The target is a gamma-glutamylcyclotransferase family protein from Flavobacteriaceae.

Target sequence: MHVFVYGTLMRGFYNTFAQNLHTNATYIGKGQASGRLYDLGAFPGAVFDASADLKIKGEVYYVEKNVKSIMDSLDTYEGINDPEFDYYEKREAIILVNNTKIKALVYHLKIAVDTFTLIENGDYLEFLSKK

Starting binder sequence: MSEKERRVREIARKIREAYPGDREIQEVVDIVAENLISIVGSISDEDFERIYNILEEARKSKDPNRAARLLKKASIAVAMAQ

Predicted complex (target, then binder):
Amino acid sequence: MHVFVYGTLMRGFYNTFAQNLHTNATYIGKGQASGRLYDLGAFPGAVFDASADLKIKGEVYYVEKNVKSIMDSLDTYEGINDPEFDYYEKREAIILVNNTKIKALVYHLKIAVDTFTLIENGDYLEFLSKK
Amino acid sequence: MSEKERRVREIARKIREAYPGDREIQEVVDIVAENLISIVGSISDEDFERIYNILEEARKSKDPNRAARLLKKASIAVAMAQ
């Protein structure tokens, strides 16, 4: 199973969920998907859209061992099935990684984005470096 | 300094003290606090108190994973109120 992450689960973040992903999954490479990336203050959210003219940049991981445990951890972090933190939903998206298109699991922002700052180049790490 | 700003700075300090070795909680609470302070002049009292109560719940939490989730919820609430 491939997972594409674009925010605080990427390499360089120290939360236990990111560390669990990095330790237990295989890093495939940097990837990108069609859509728009937004700043939510302390972390980002992405609206995945195959027809979008903007890109979301992130990292692809391959999860093959302990899939249920690792995916349950990611789902907990993203608030899946949590009515008190109901901002993301799981989707499948096409990711360009290593010059190849693959299908990967993504966490899609499902709330209105009109008050959020757009990160036009889709690069959250670069966005943080300029803060 | 406005009363809202004073309250935000105080609760942020208390959260940092509750999780002194947690680098991510330290960074997230600072971001949330500064973003909330940046809108104290325009935010409604109702929205301010709602966000403040999320921060107070994070301060009271004994679980750093729950505290981090509550701080993320507060971050979104601030971003929605701007």

All structures and changes in binding described here are computed predictions, and none has been measured.

## Candidate 1

The binder receives two mutations, R to Y at position 69 and K to R at position 72, both in helix 4. R69 forms a salt bridge with target D82, K72 meets target F43 and the Y77 backbone, and both touch target F85.

Predicted binding is much weaker, so the starting design remains the incumbent. Y69 hydrogen-bonds to target D82, and R72 adds a salt bridge to target E78. Losing the charge pair with D82 may outweigh that gain, but either mutation could be responsible.

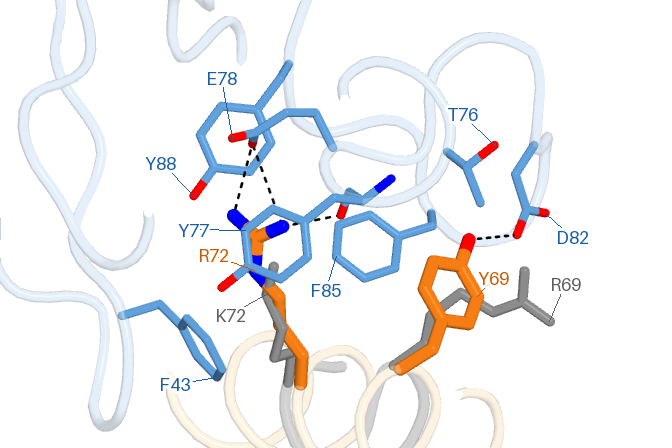
R to Y at position 69 and K to R at position 72 near target F43, E78, D82 and F85, with old side chains gray, new ones orange and target residues blue. In every panel, a dashed line is a polar contact in that particular model; the text goes by what most predictions agree on, which may be fewer bonds.

## Candidate 2

The mutation is A to D at position 79. Binder A79 rests against target L40 and F116 and makes a backbone hydrogen bond to T115.

This is predicted to be strongly deleterious and is discarded. D79 hydrogen-bonds to the backbone of target G41 but loses L40 and T115. Stripping water from a carboxylate in this hydrophobic spot probably costs more than the new bond repays.

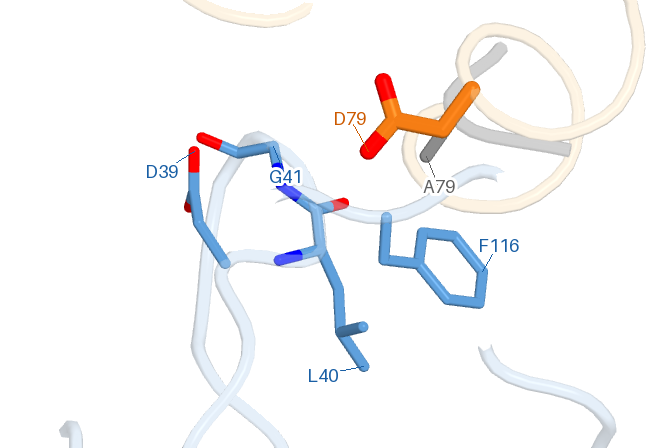
A to D at position 79, with target D39, L40, G41 and F116.

## Candidate 3

N to L at position 65 accompanies K to Y at position 73. Binder N65 touches target F17, while K73 lies against target F85 and hydrogen-bonds to the E84 backbone.

The pair scores far below the incumbent. L65 keeps target F17 and Y73 contacts target F85 and Y87, but binder K72 and I76 both lose F85. The tyrosine may disturb its neighbors' packing, although its effect is not isolated.

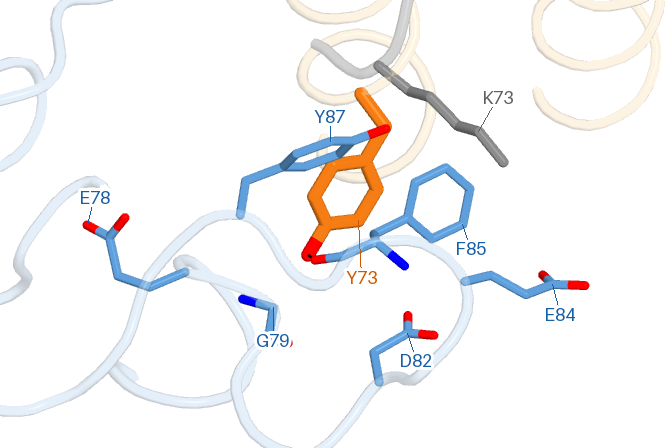
K to Y at position 73, with target E84, F85 and Y87.

## Candidate 4

Binder I76 sits among target L40, F43, F85 and Y87. Mutating I to V at position 76 shortens it by one carbon.

The change is predicted to be neutral, and isoleucine stays. V76 loses target F85 but keeps the rest, so a smaller branched side chain apparently fills this hydrophobic site adequately.

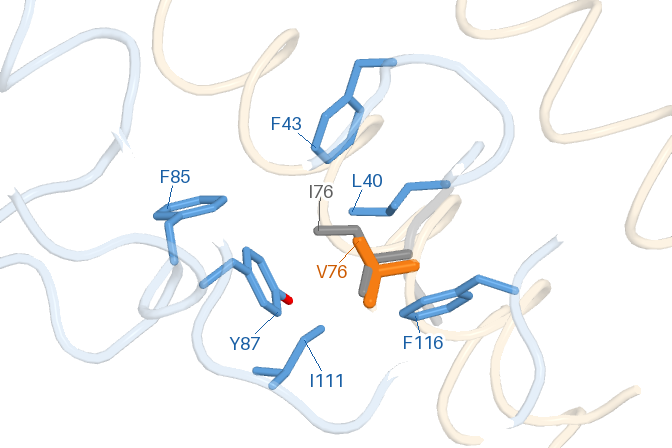
I to V at position 76, amid target L40, F43, F85 and Y87.

## Candidate 5

I to V at position 76 returns in the same hydrophobic site, together with E to D at position 24. Binder E24, in helix 2, lies against target N15.

The candidate scores about level with the incumbent, and neither mutation is kept. D24 still touches target N15, and V76 meets target L40, F43, Y87 and F116. Both preserve their side chain's chemical character, which may explain the tolerance.

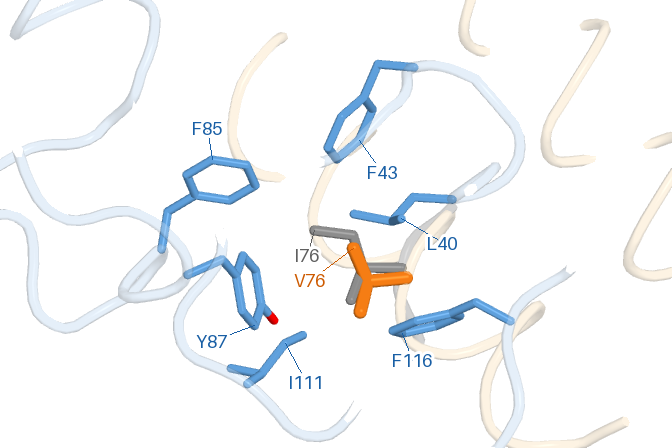
I to V at position 76, with target L40, F43, Y87 and F116.

## Candidate 6

E to L at position 24 replaces the acid beside target N15 with a hydrocarbon.

The mutation is predicted to weaken binding and is dropped. L24 keeps target N15 and reaches F17, but binder N65 loses F17, and other contacts shift. The site may prefer a polar group, or leucine may simply displace an existing partner of the ring.

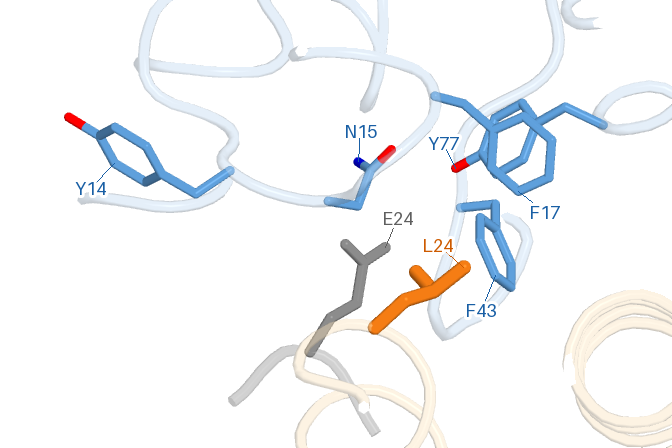
E to L at position 24, near target N15, F17 and Y77.

## Candidate 7

This candidate combines N to L at position 65 with R to K at position 69. Binder N65 touches target F17, and R69 pairs with target D82 while resting on F85.

Predicted binding is stronger, and both mutations enter the new incumbent. L65 and K69 keep the same partners, and binder R66 gains a salt bridge to target E84. Leucine plausibly suits a phenyl ring better than asparagine does, while lysine preserves the charge, but neither can be credited alone. Since candidate 3 also carries L65, suspicion there shifts toward Y73.

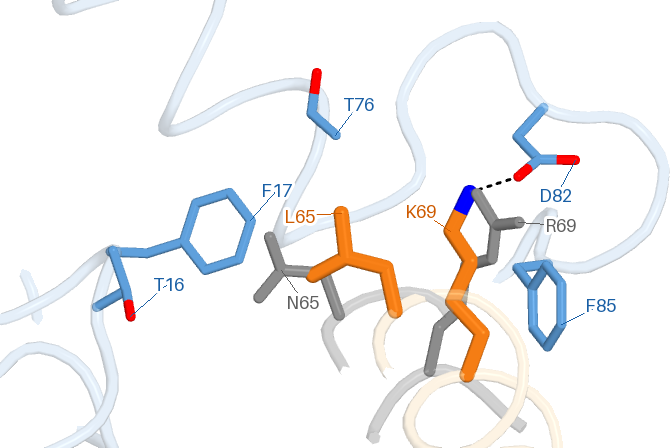
N to L at position 65 and R to K at position 69, with target F17, D82 and F85.

## Candidate 8

The mutations are R to W at position 23 and S to T at position 75. Binder R23 leans on target Y14, and S75 hydrogen-bonds to the backbone of target L40 and A42.

Together they are expected to hurt, so the incumbent stands. W23 finds no lasting partner, and T75 touches target G41 without making serine's hydrogen bonds. The extra methyl group may fit poorly against this loop, though losing target Y14 could also matter.

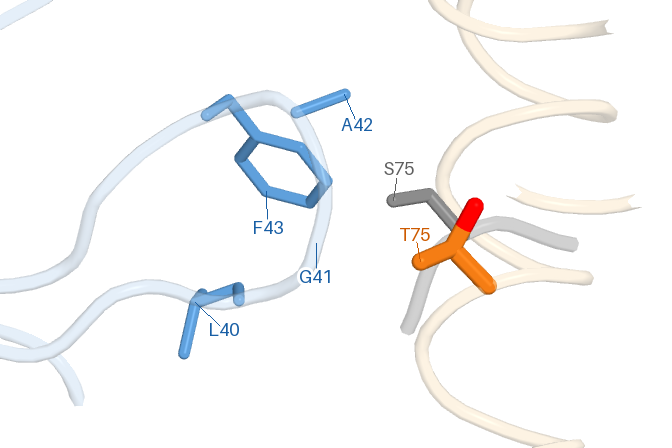
S to T at position 75, beside target L40, G41, A42 and F43.

## Candidate 9

L to W at position 70 enlarges a binder residue that has no consistent contact with the target.

Predicted binding is essentially unchanged, and leucine is retained. W70 only grazes target E84, while contacts elsewhere are both gained and lost. The ring probably lies too far out to add useful packing.

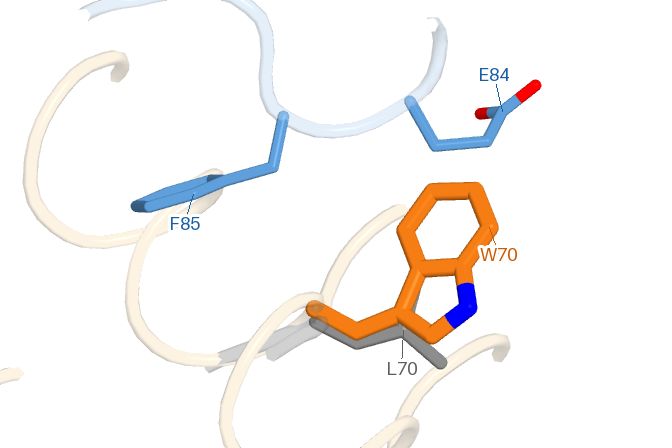
L to W at position 70, near target E84 and F85.

## Candidate 10

E to L at position 24 is now paired with K to Q at position 73. In the incumbent, E24 touches target N15 and K73 touches target F85.

The combination scores below the incumbent. Both contacts persist and L24 also reaches target Y77, but binder A79 loses its backbone bond to target T115. The result agrees with candidate 6 in disfavoring L24, and leaves the effect of Q73 uncertain.

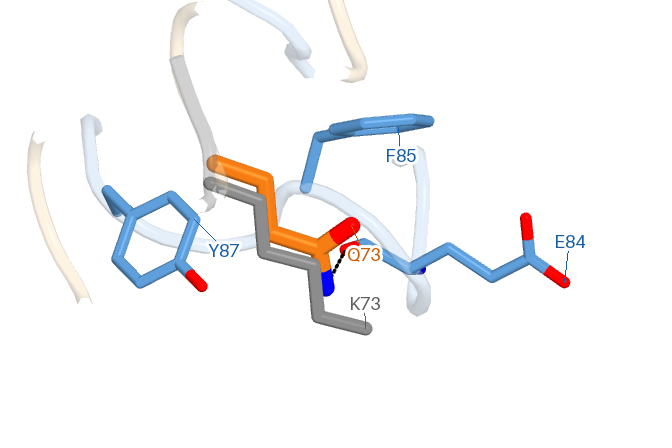
K to Q at position 73, with target E84, F85 and Y87.

## Candidate 11

K to E at position 72 reverses the charge of a binder residue lying against target F43 and Y77.

The reversal is predicted to be deleterious and is rejected. E72 retains only target F43, and binder K69 loses its salt bridge to target D82. A carboxylate is likely a poor match for an aromatic patch bordered by acidic target residues.

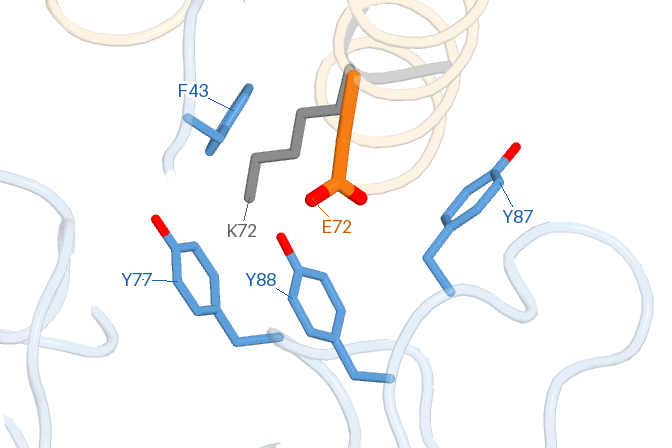
K to E at position 72, with target F43, Y77, Y87 and Y88.

## Candidate 12

Here R to L at position 66 joins K to S at position 72. Binder R66 forms the salt bridge to target E84, and K72 spans target F43 and Y77.

Predicted binding is far weaker, and neither mutation survives. L66 makes no stable target contact, and S72 touches only target F43. Removing two positive charges beside an acidic loop, along with lysine's reach, probably accounts for the loss.

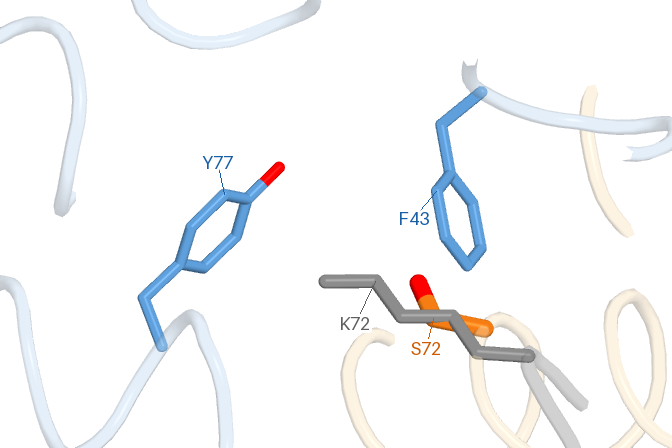
K to S at position 72, beside target F43 and Y77.

## Candidate 13

A single mutation, R to Y at position 66, replaces the binder's salt-bridge partner for target E84.

It scores below the incumbent. Y66 hydrogen-bonds to target E84 and lies against F85. With no other contacts changing, the comparison suggests that a charge pair is worth more here than a neutral hydrogen bond plus aromatic packing.

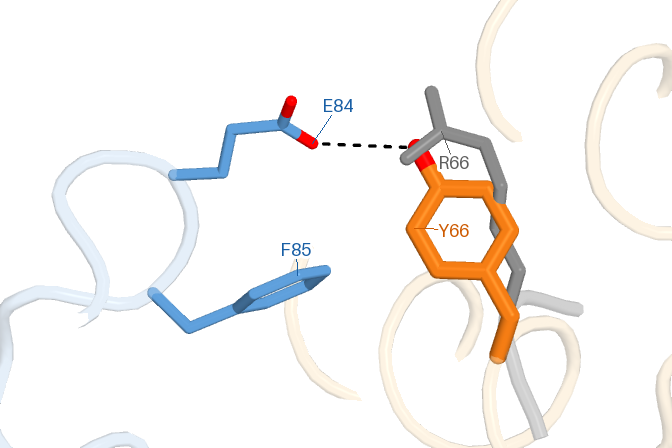
R to Y at position 66, with target E84 and F85.

## Candidate 14

A to M at position 79 lengthens the binder residue that touches target L40 and F116 and bonds through its backbone to T115.

The mutation is predicted to strengthen binding, and this candidate becomes the incumbent. M79 packs against target L40, G41 and F116, although the T115 bond is absent. A flexible, nonpolar chain probably covers this surface more fully than alanine, without the penalty of burying aspartate's charge.

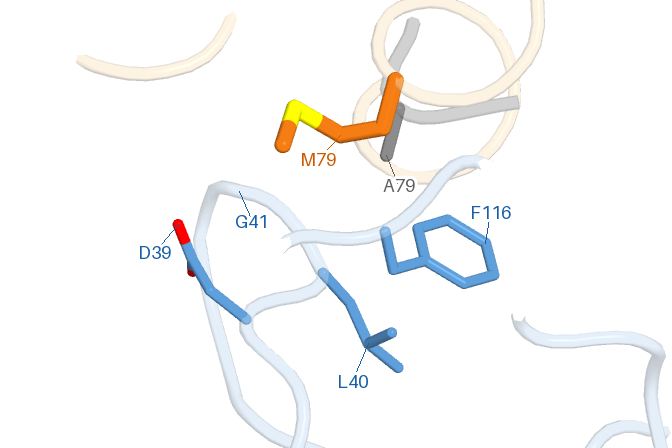
A to M at position 79, with target D39, L40, G41 and F116.

## Candidate 15

Binder I31, in helix 2, rests on target A42. I to T at position 31 makes it smaller and more polar.

The predicted effect is neutral, and the incumbent keeps isoleucine. T31 still touches target A42, suggesting that this contact does not require a large hydrophobic group.

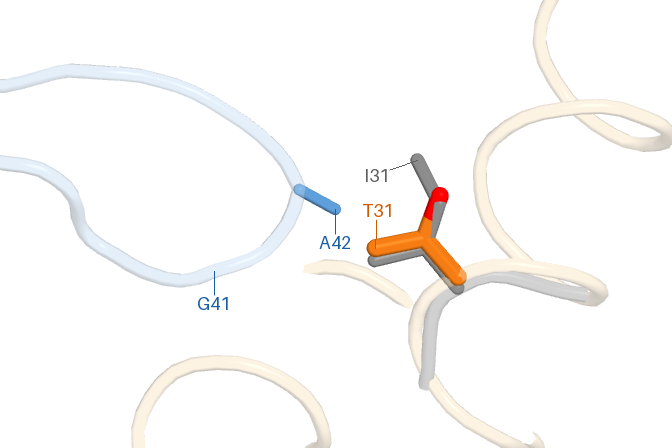
I to T at position 31, beside target G41 and A42.

## Candidate 16

N to F at position 35 puts an aromatic ring where the binder's asparagine just brushes target G41.

This is expected to hurt and is not adopted. F35 makes fuller contact with target G41 and nothing else is lost, so the contacts do not explain the result.

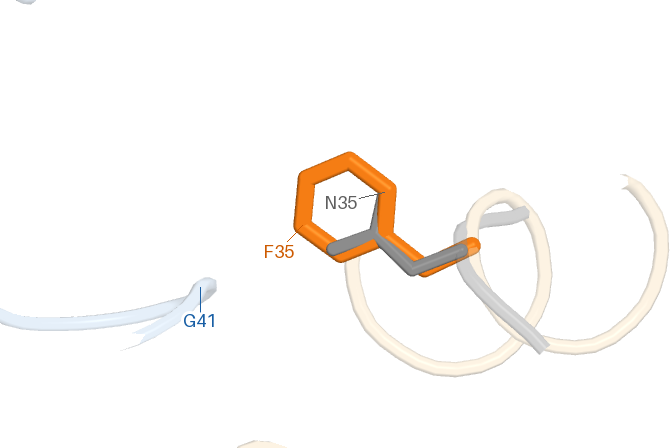
N to F at position 35, beside target G41.

## Candidate 17

E to S at position 24 comes with M to F at position 79. In the incumbent, E24 touches target N15 and hydrogen-bonds to Y77, while M79 covers target L40, G41 and F116.

The candidate scores far below the incumbent. F79 keeps methionine's partners, but binder S24 and K72 make no hydrogen bond to target Y77, and binder M80 loses target F116. Serine may be too short, the rigid ring may crowd its neighbor, or both.

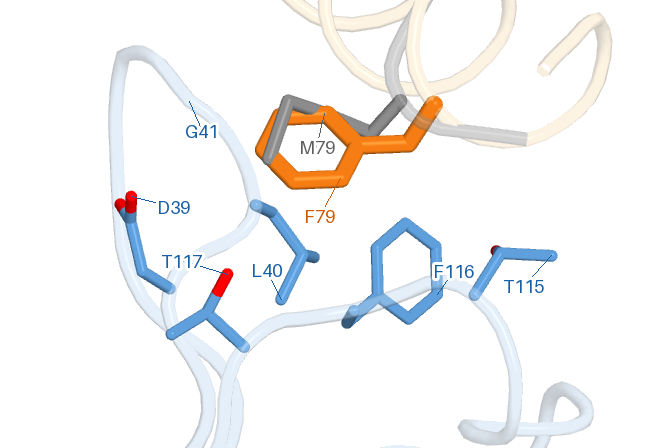
M to F at position 79, with target L40, G41, T115 and F116.

## Candidate 18

K to R at position 14, in helix 1, is combined with E to S at position 27, in helix 2. Neither binder residue has a persistent target contact.

The pair is predicted to be neutral and is not carried forward. R14 and S27 likewise do not engage the target, which presumably explains the lack of effect.

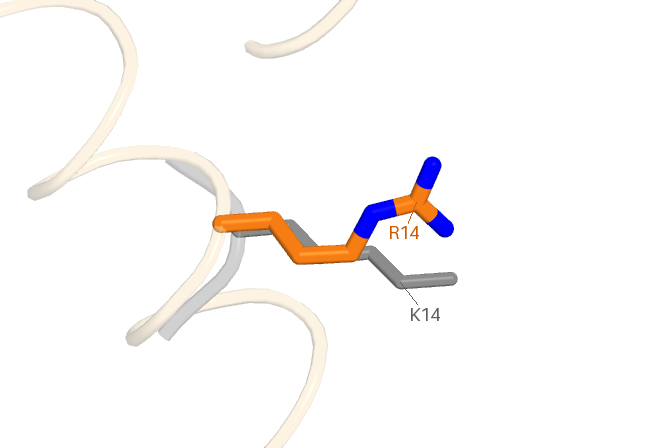
K to R at position 14, with no target residue close enough to draw.

## Candidate 19

The mutations are I to L at position 31 and L to Y at position 65. Binder I31 contacts target A42, and L65 contacts target F17.

They are predicted to weaken binding greatly and are discarded. Both new residues keep the same partners, so the contacts offer no explanation, and neither mutation can be singled out.

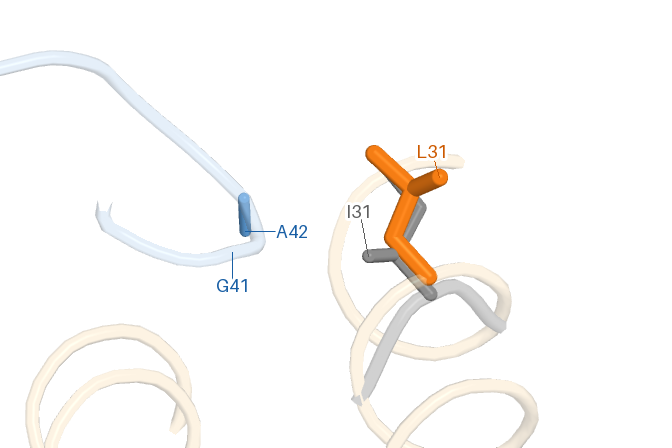
I to L at position 31, beside target G41 and A42.

## The final design and the target's preferences

The best design is candidate 14, which scores above the start. It carries N to L at position 65, R to K at position 69 and A to M at position 79.

Final binder sequence: MSEKERRVREIARKIREAYPGDREIQEVVDIVAENLISIVGSISDEDFERIYNILEEARKSKDPLRAAKLLKKASIAVMMAQ

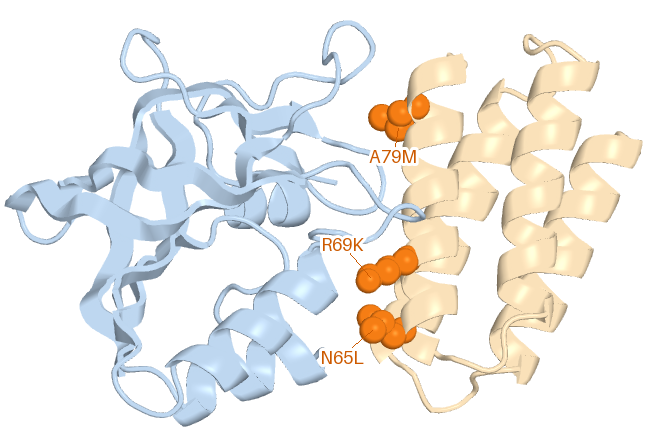
The final complex, with the target pale blue, the binder pale orange and side chains that differ from the start as orange spheres.

The predictions favor a binder whose helix 4 combines hydrophobic packing with positive charge. Position 76 takes isoleucine or valine against target L40, F43 and Y87. Position 79 does best with methionine over target L40, G41 and F116, with binder M80 alongside. Leucine at 65 meets target F17, though its predicted benefit is seen only together with K69. Binder R66 and K69 pair with target E84 and D82, and the long chain of K72 reaches target F43, Y77 and F85.

The favored design also keeps a small serine at 75, bonded to the backbone of target L40 and A42. On helix 2 it keeps an acid at 24 near target N15 and Y77, and arginine at 23 against target Y14, while position 31 tolerates threonine.

The predictions disfavor negative charge at 72 or 79, leucine at 24, and the aromatic residues tried at 35 and 66. Aromatics at 23, 65, 69, 73 and 79 also appear in lower-scoring candidates, but always with a second mutation, so the case against each is less certain.